Nanobody side chains against a Thermofilum PD-(D/E)XK protein

How can a binder cover nonpolar side chains without stranding the charged groups beside them, which lose their water as the surfaces meet? That is the problem posed by this site on the PD-(D/E)XK endonuclease-like domain-containing protein from Thermofilum. Every structure and outcome here is computed, and none comes from a measurement.

Target sequence: MREYRLLSRALARFERALVSGEPRVAVTRVSSRLAPGRGLGREHGLEYHSRLWGDLDWVLELEEAWTPLPLAWRFRFGWLVGVADLVRFVKARPVAVYEVKSYDTVKRAERVQAALYGLLVELNFATKPSVRLKTPSGEVEVKDWEALALDALRAT

Starting nanobody: EVQLVESGGGLVQPGGSLTLSCAASGFGYLILYMAWYRQAPGKKRELVAGILSDGETKYMDSVKGRFTISRDNAKNSVYLQMNSLRAEDTAVYYCATILLVGRSYYRVWGQGTLVTVSS

Here is the predicted structure of the unmutated complex.
């Protein structure tokens, strides 16, 4: 099944980035160059299903699934790696990427972070997701995410 | 909390075979790369074999053709089939994995299982 192969390859790509010994740069490092952040929490991904042990096969079994997603891609400078907060899958296709915020203020670094995950989904799955910030009061779309991600990578 | 539980170690004659097993227990995590390492007395811990989520494998040179790593994602388990064992394979064998918990990832080690190859 094509969708299974894409998801499996995405996971293997992330694993390869971690074990290859090649240079790698975290998405959060790229996105926070202007205003380096502190205090990363683990509360993200609270909406994913409890069957995440061992694999993500359940994503292929459900009509709709929400999950954190480890992502990587090899660029000329090395591997870009990170774990997207939340990716919405519909019929095993990644349709949206969310950066989840505990407050309504949206910073440039958070927009860049979401954009970079959007690019990583596009590269891994050959499909363009919507890219959004999920705040307590709603969602904010990052319509220019492709340009924003490419600009951020040029500074890398 | 996740725990890796190894089994299958023991005493075996040169030329013999053993199967090592490692199972991950617990909830709230994703298991990624799985591997077997070994450490002989006075030596550094070294990678024996690794396997990615997509089935891609890697072996140290001295075990190629004799050892086979495999994984069963449904059981969160990894196996090492060891054939044609030699005295130099004597070591404590450790299961290791890279776990994802939320957005954090880190390596987790099992307790180790002793393999002794002796005539």
């Amino acid at each position: 099944m094509r969708e299974y192969r894409l998801l499996s390859r995405a996971l293997a790509r992330f694993e390869r980035a971690l074990v290859s010994g090649e240079p790698r740069v975290a998405v959060t490092r790229v996105s926070s160059r202007l205003a380096p952040g502190r205090g990363l929490g683990r509360e993200h991904g609270l909406e994913y299903h409890s069957r995440l042990w061992g694999d993500l096969d359940w994503v292929l079994e459900l009509e709709e699934a929400w999950t954190p997603l480890p992502l990587a891609w090899r660029f000329r400078f090395g591997w870009l790696v990170g774990v997207a907060d939340l990716v919405r899958f519909v019929k095993a296709r990644p349709v949206a990427v969310y950066e989840v915020k505990s407050y309504d203020t949206v910073k440039r670094a958070e927009r860049v972070q979401a954009a970079l995950y959007g690019l990583l989904v596009e590269l891994n799955f050959a499909t363009k997701p919507s890219v959004r910030l999920k705040t307590p009061s709603g969602e904010v779309e990052v319509k220019d995410w492709e340009a924003l991600a490419l600009d951020a990578l040029r500074a890398t | 909390e996740v725990q890796l539980v190894e089994s299958g170690g023991g005493l075996v004659q040169p030329g013999g075979s053993l199967t090592l097993s490692c199972a991950a227990s617990g909830f709230g995590y994703l298991i990624l790369y799985m591997a077997w390492y070994r450490q002989a007395p006075g030596k550094k811990r070294e990678l024996v074999a690794g396997i990615l989520s997509d089935g891609e494998t890697k072996y140290m040179d001295s075990v190629k053709g004799r050892f086979t790593i495999s994984r069963d994602n449904a059981k969160n388990s990894v196996y090492l089939q060891m054939n044609s064992l030699r005295a130099e394979d004597t070591a404590v064998y450790y299961c290791a994995t890279i776990l994802l918990v939320g957005r954090s990832y880190y390596r987790v080690w099992g307790q180790g299982t002793l393999v002794t190859v002796s005539s």

Numbering runs sequentially along each chain. At the start, the binding loops CDR1 and CDR2 meet the target helix bearing Phe14, Glu15, Arg16, Leu18 and Val19, while CDR3 reaches from that helix to target Val83 and Asp85. All replacements are in the binder, and each variant is made from and compared with the parent sequence, the best design so far.

Q: What does Y33G do in CDR1?

A: Predicted binding is reduced. Binder Tyr33 lies against target Glu15 and Val19, and its backbone hydrogen-bonds to Glu15. The glycine variant cannot be placed reliably, perhaps because removing the side chain uncovers the helix and loosens the loop.

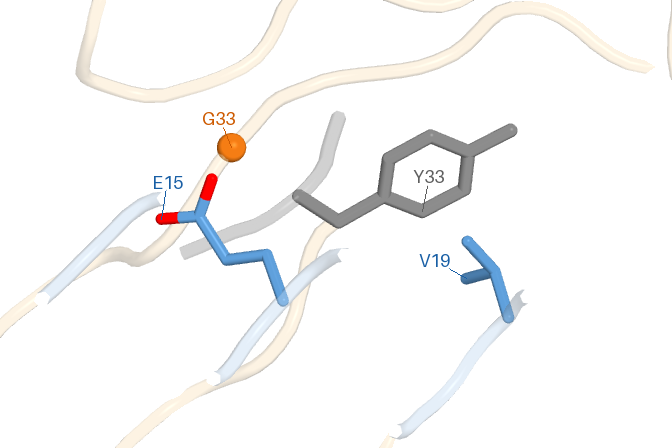
Y33G beside target Glu15 and Val19, with the old side chain gray, the new residue orange and the target blue. Throughout, dashed lines are the polar contacts of just the one model drawn; the text follows the consensus of the predictions, so the two can differ.

Q: How does G26I+R107V, in CDR1 and CDR3, fare?

A: It is a poorer predicted binder. In the parent sequence, Gly26 only grazes target Trp53, as Arg107 does target Val19. The variant has no dependable pose, and these marginal contacts do not show which replacement is responsible.

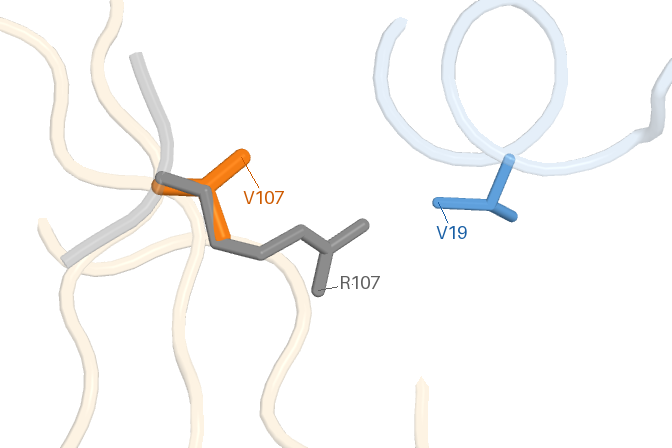
R107V near target Val19.

Q: What follows from shortening a CDR3 side chain with L100V?

A: Predicted binding is improved, and L100V is carried forward. Valine rests on target Pro70 and Val83 just as leucine does, while binder Arg103 gains a salt bridge to target Glu99. The smaller side chain may let CDR3 settle into a position that allows this pairing.

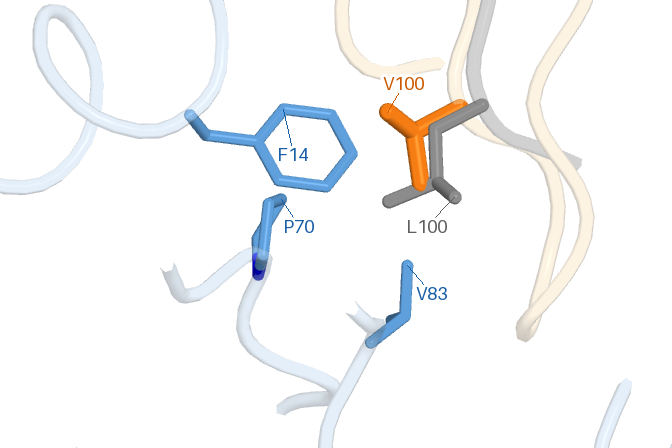
L100V with target Phe14, Pro70 and Val83.

Q: What is the effect of Y29F+L32V in CDR1?

A: The variant is expected to be a weaker binder. Binder Phe29 gains backbone hydrogen bonds with target Leu52 and Trp53, where tyrosine only brushes Gly54. However, Val32 keeps target Phe14 and Glu15 while losing leucine's reach to Leu11, and binder Tyr33 loses its backbone bond to Glu15. The losses on the helix plausibly outweigh the gains.

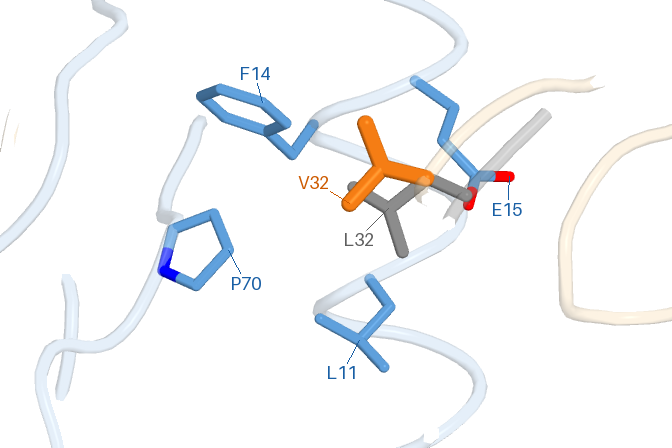
L32V among target Leu11, Phe14 and Glu15.

Q: What if CDR1 takes a charge and a larger ring, in L32K+Y33W?

A: Predicted binding is greatly reduced. Binder Trp33 preserves tyrosine's contacts, but Lys32 abandons target Leu11, Phe14 and Glu15 for salt bridges with Asp55 and Asp57. The binder shifts, and its Val100 leaves target Pro70. New ion pairs seem a poor exchange for nonpolar packing here, although neither replacement is tested alone.

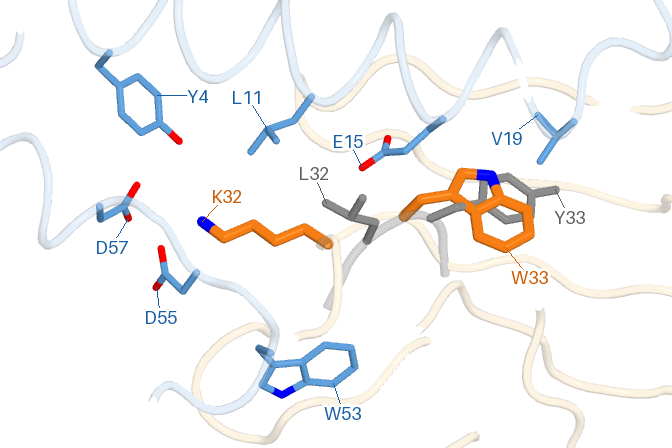
L32K+Y33W with target Glu15, Val19, Asp55 and Asp57.

Q: How does G28Y+D54M, spanning CDR1 and CDR2, compare?

A: This is a poorer predicted binder. Binder Tyr28 reaches target Leu52, where glycine has no lasting contact. Binder Asp54 touches target Ala12 and pairs with Arg16, whereas neutral Met54 lies against Tyr4 and Ser8 in an altered pose. Losing the salt bridge may contribute, as may the separation of binder Val100 from target Pro70.

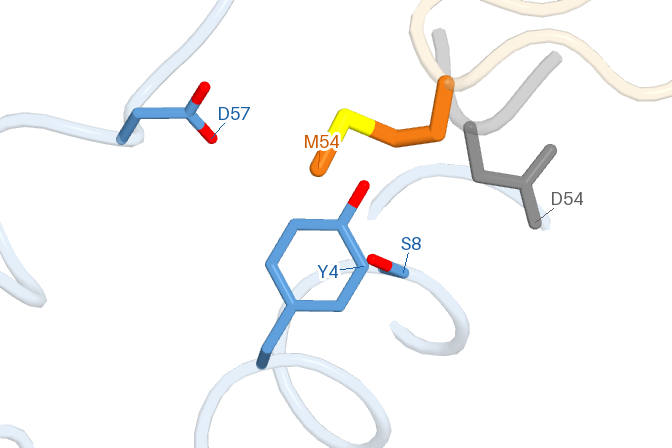
D54M near target Tyr4 and Ser8, with the old binder laid onto the new pose.

Q: L30F+D54E enlarges a residue in each of those loops. What results?

A: A much weaker binder is expected. In the parent sequence, Leu30 sits against target Leu56 and Pro70, and Asp54 pairs with target Arg16. No reliable pose emerges for the variant. Because both replacements conserve chemical character, size or shape is the likely difficulty at one or both positions.

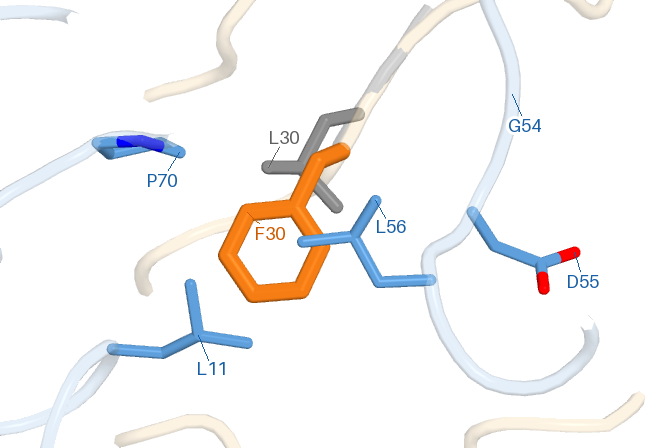
L30F near target Leu56 and Pro70, with the variant laid onto the earlier pose.

Q: What comes of D54Y+V101D, in CDR2 and CDR3?

A: Predicted binding is sharply reduced. Tyrosine cannot reproduce the salt bridge from binder Asp54 to target Arg16, and Asp101 adds a charge where valine has no persistent target contact. The variant's placement is uncertain, so blaming the lost bridge remains an inference.

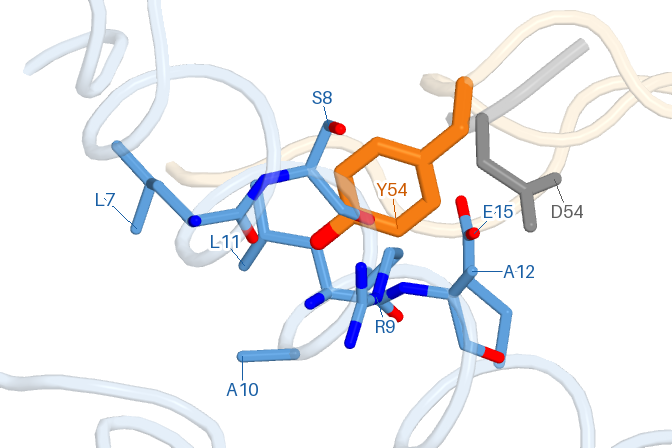
D54Y near target Ser8, Arg9 and Ala12, with the variant laid onto the earlier pose.

Q: How do the same loops respond to L52I+R103K?

A: The result is a far poorer predicted binder. Binder Ile52 retains target Glu15 and Arg16 and adds Ala12. Lys103 keeps the salt bridges to target Asp85 and Glu99 but lacks arginine's hydrogen bond to the Val83 backbone. Binder Leu30, Tyr33 and Tyr105 also lose some packing. Arginine's branched head may offer more than charge, though isoleucine could share the blame.

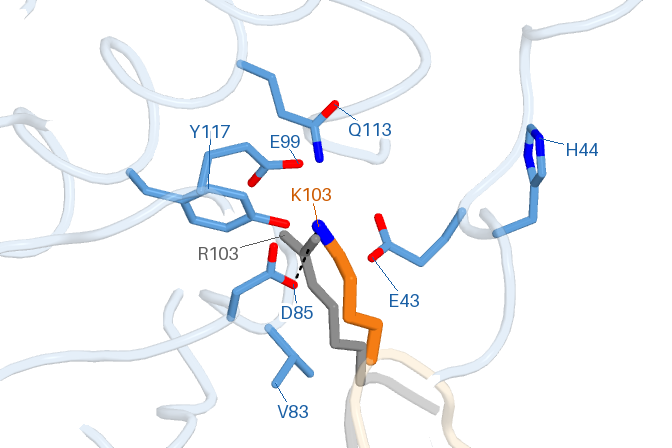
R103K with target Val83, Asp85 and Glu99.

Q: What happens with the polar CDR1 pair G28N+Y33E?

A: Predicted binding is essentially unchanged, and the parent sequence stays. Binder Asn28 merely skims target Leu52 and Trp53. Glu33 maintains tyrosine's backbone bond to target Glu15 and its packing against Glu15 and Val19, suggesting that glutamate's methylene groups can stand in for a ring.

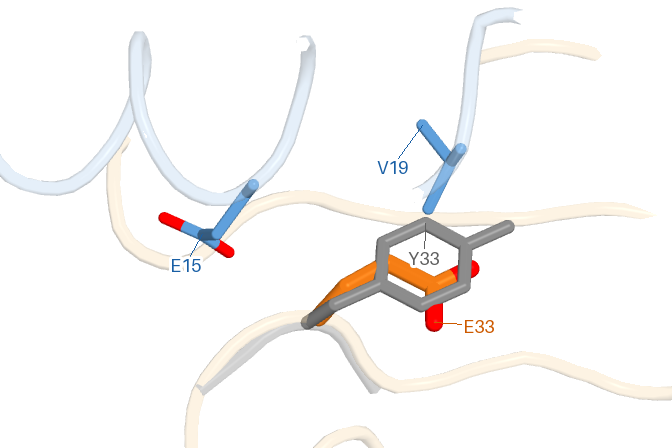
Y33E beside target Glu15 and Val19.

Q: Where does I31M+L52Y, in CDR1 and CDR2, rank?

A: It is a better predicted binder and becomes the parent sequence. Binder Tyr52 keeps leucine's contacts with target Glu15 and Arg16 and extends to Val19, while binder Ser53 gains target Leu11. Met31, like the isoleucine it replaces, hardly engages the target. Broader coverage of the helix by the ring is a reasonable explanation, but the replacements are not separated.

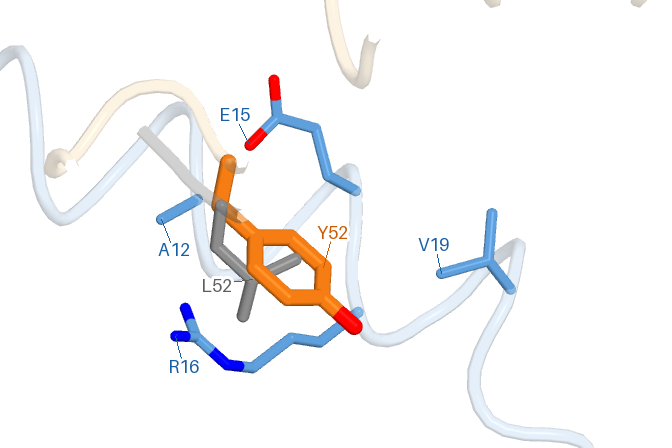
L52Y against target Glu15, Arg16 and Val19.

Q: What does Y33F+V101R do in CDR1 and CDR3?

A: This variant is expected to be a stronger binder, and both replacements are kept. Binder Phe33 meets target Glu15 and Val19 as tyrosine does, so those contacts need no hydroxyl. Neither valine nor arginine at binder position 101 holds a consistent target contact. The contacts leave the gain unexplained.

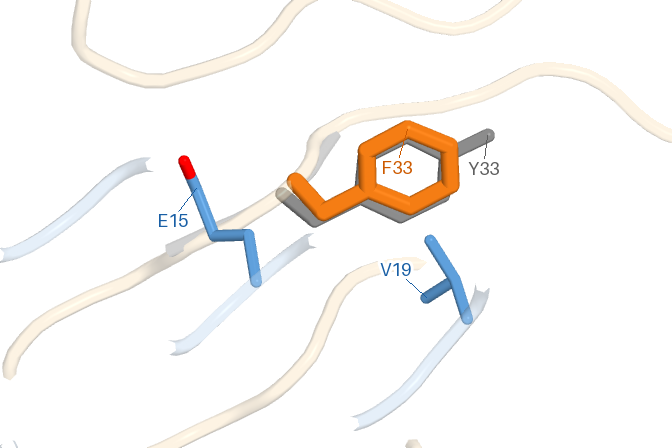
Y33F beside target Glu15 and Val19.

Q: What if G102Y puts a ring into CDR3?

A: Predicted binding is about the same, so glycine stays. Binder Gly102 lightly touches target Pro68 and Val83, whereas tyrosine lies against Glu43, His44 and Pro68 and hydrogen-bonds to Asp85. The cost of stripping water from polar groups may cancel the added contact.

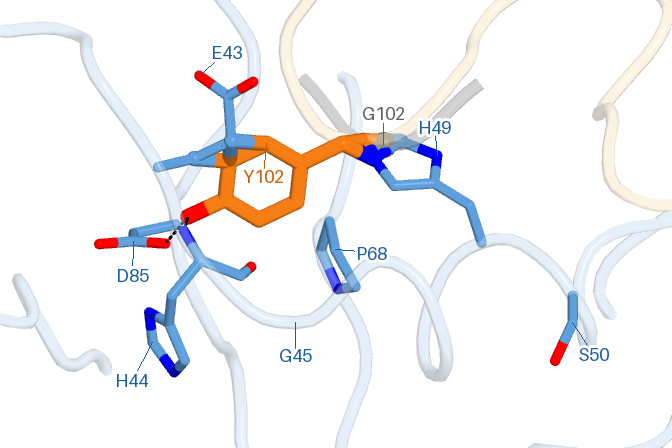
G102Y with target Glu43, His44, Pro68 and Asp85.

Q: How does Y29F in CDR1 fare on its own?

A: It gives a far poorer predicted binder. Either ring only grazes target Trp53 and Gly54, so local contacts do not explain the drop. Elsewhere, binder Ser53 loses target Leu11, and binder Arg103 loses its bond to the target Val83 backbone. The hydroxyl may support the binder's conformation indirectly.

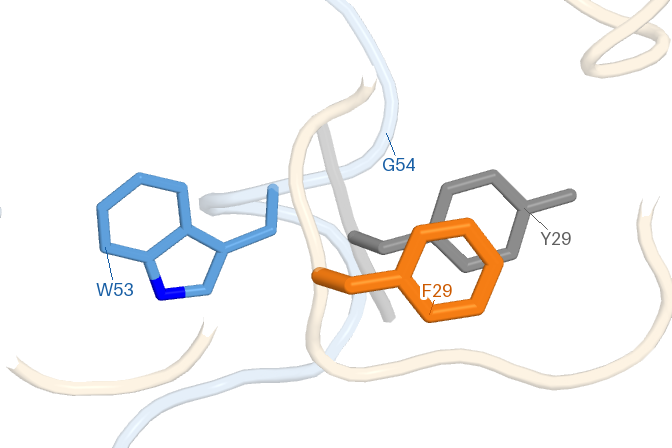
Y29F near target Trp53 and Gly54.

Q: What follows from F33A+Y52P, in CDR1 and CDR2?

A: Predicted binding is greatly reduced. Binder Ala33 keeps the backbone bond to target Glu15 but falls short of Val19. Pro52 gives up target Arg16 and Val19 and scarcely reaches Glu15. Binder Asp54 and Glu56 also lose their salt bridges to Arg16. Removing both rings probably uncovers the helix, and proline may distort CDR2.

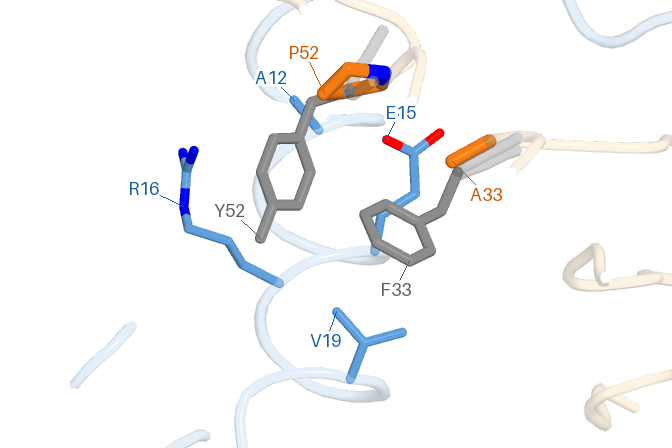
F33A+Y52P with target Glu15, Arg16 and Val19.

Q: What is the effect of trimming one carbon from CDR3 with I98V?

A: The variant is expected to be a much weaker binder. Binder Ile98 presses against target Leu18, while valine makes only glancing contact with Leu18 and Val19. Binder Ser53 also loses target Leu11. The extra carbon appears necessary for close nonpolar packing at this spot.

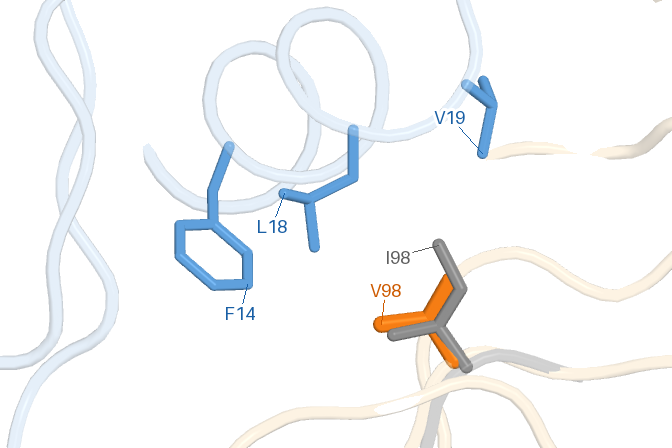
I98V with target Phe14, Leu18 and Val19.

Q: What does K58T do at the edge of CDR2?

A: Predicted binding is roughly unchanged, and lysine is retained. Binder Lys58 just brushes target Val19, and threonine has no stable contact, as fits a peripheral position. Binder Arg103 loses its bond to the target Val83 backbone here too, so that loss alone is unlikely to explain the large drops seen earlier.

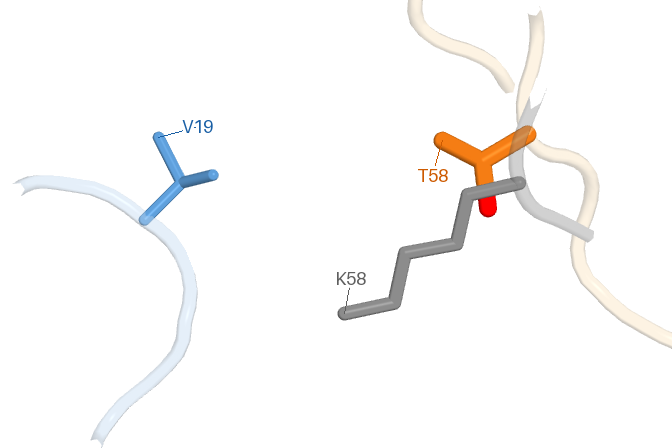
K58T near target Val19.

The best design in the series carries I31M+Y33F+L52Y+L100V+V101R. It is a far better predicted binder than the start, with a confidently modelled interface.

Final sequence: EVQLVESGGGLVQPGGSLTLSCAASGFGYLMLFMAWYRQAPGKKRELVAGIYSDGETKYMDSVKGRFTISRDNAKNSVYLQMNSLRAEDTAVYYCATILVRGRSYYRVWGQGTLVTVSS

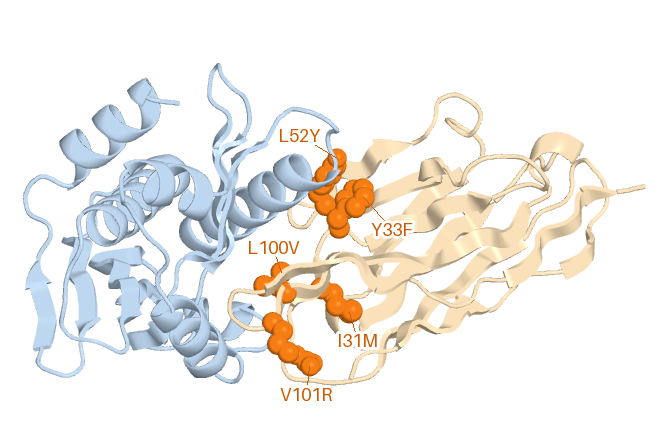
The final complex, with the target pale blue, the binder pale orange and the side chains that differ from the start as orange spheres.

The predictions favor a binder that covers the target helix with closely fitted side chains: Leu32 against target Leu11 and Phe14, Ile98 and Tyr105 against target Leu18, and Phe33 and Tyr52 across target Glu15 and Val19. At binder position 33, reaching Val19 seems to matter more than aromaticity. Nonpolar Leu30 and compact Val100 cover target Pro70. Around this packing, the favored design pairs binder Ser53 with target Glu15, acidic Asp54 and Glu56 with target Arg16, and basic Arg103 with target Asp85 and Glu99.

In the binder, the predictions disfavor glycine at 33, valine at 98 and removal of the Tyr29 hydroxyl. Paired replacements also argue, less directly, against shortening or charging Leu32, replacing Asp54 or putting proline at 52. Extra contact at the rim brings no assured gain in predicted binding, and even a conservative replacement needs checking for length and shape.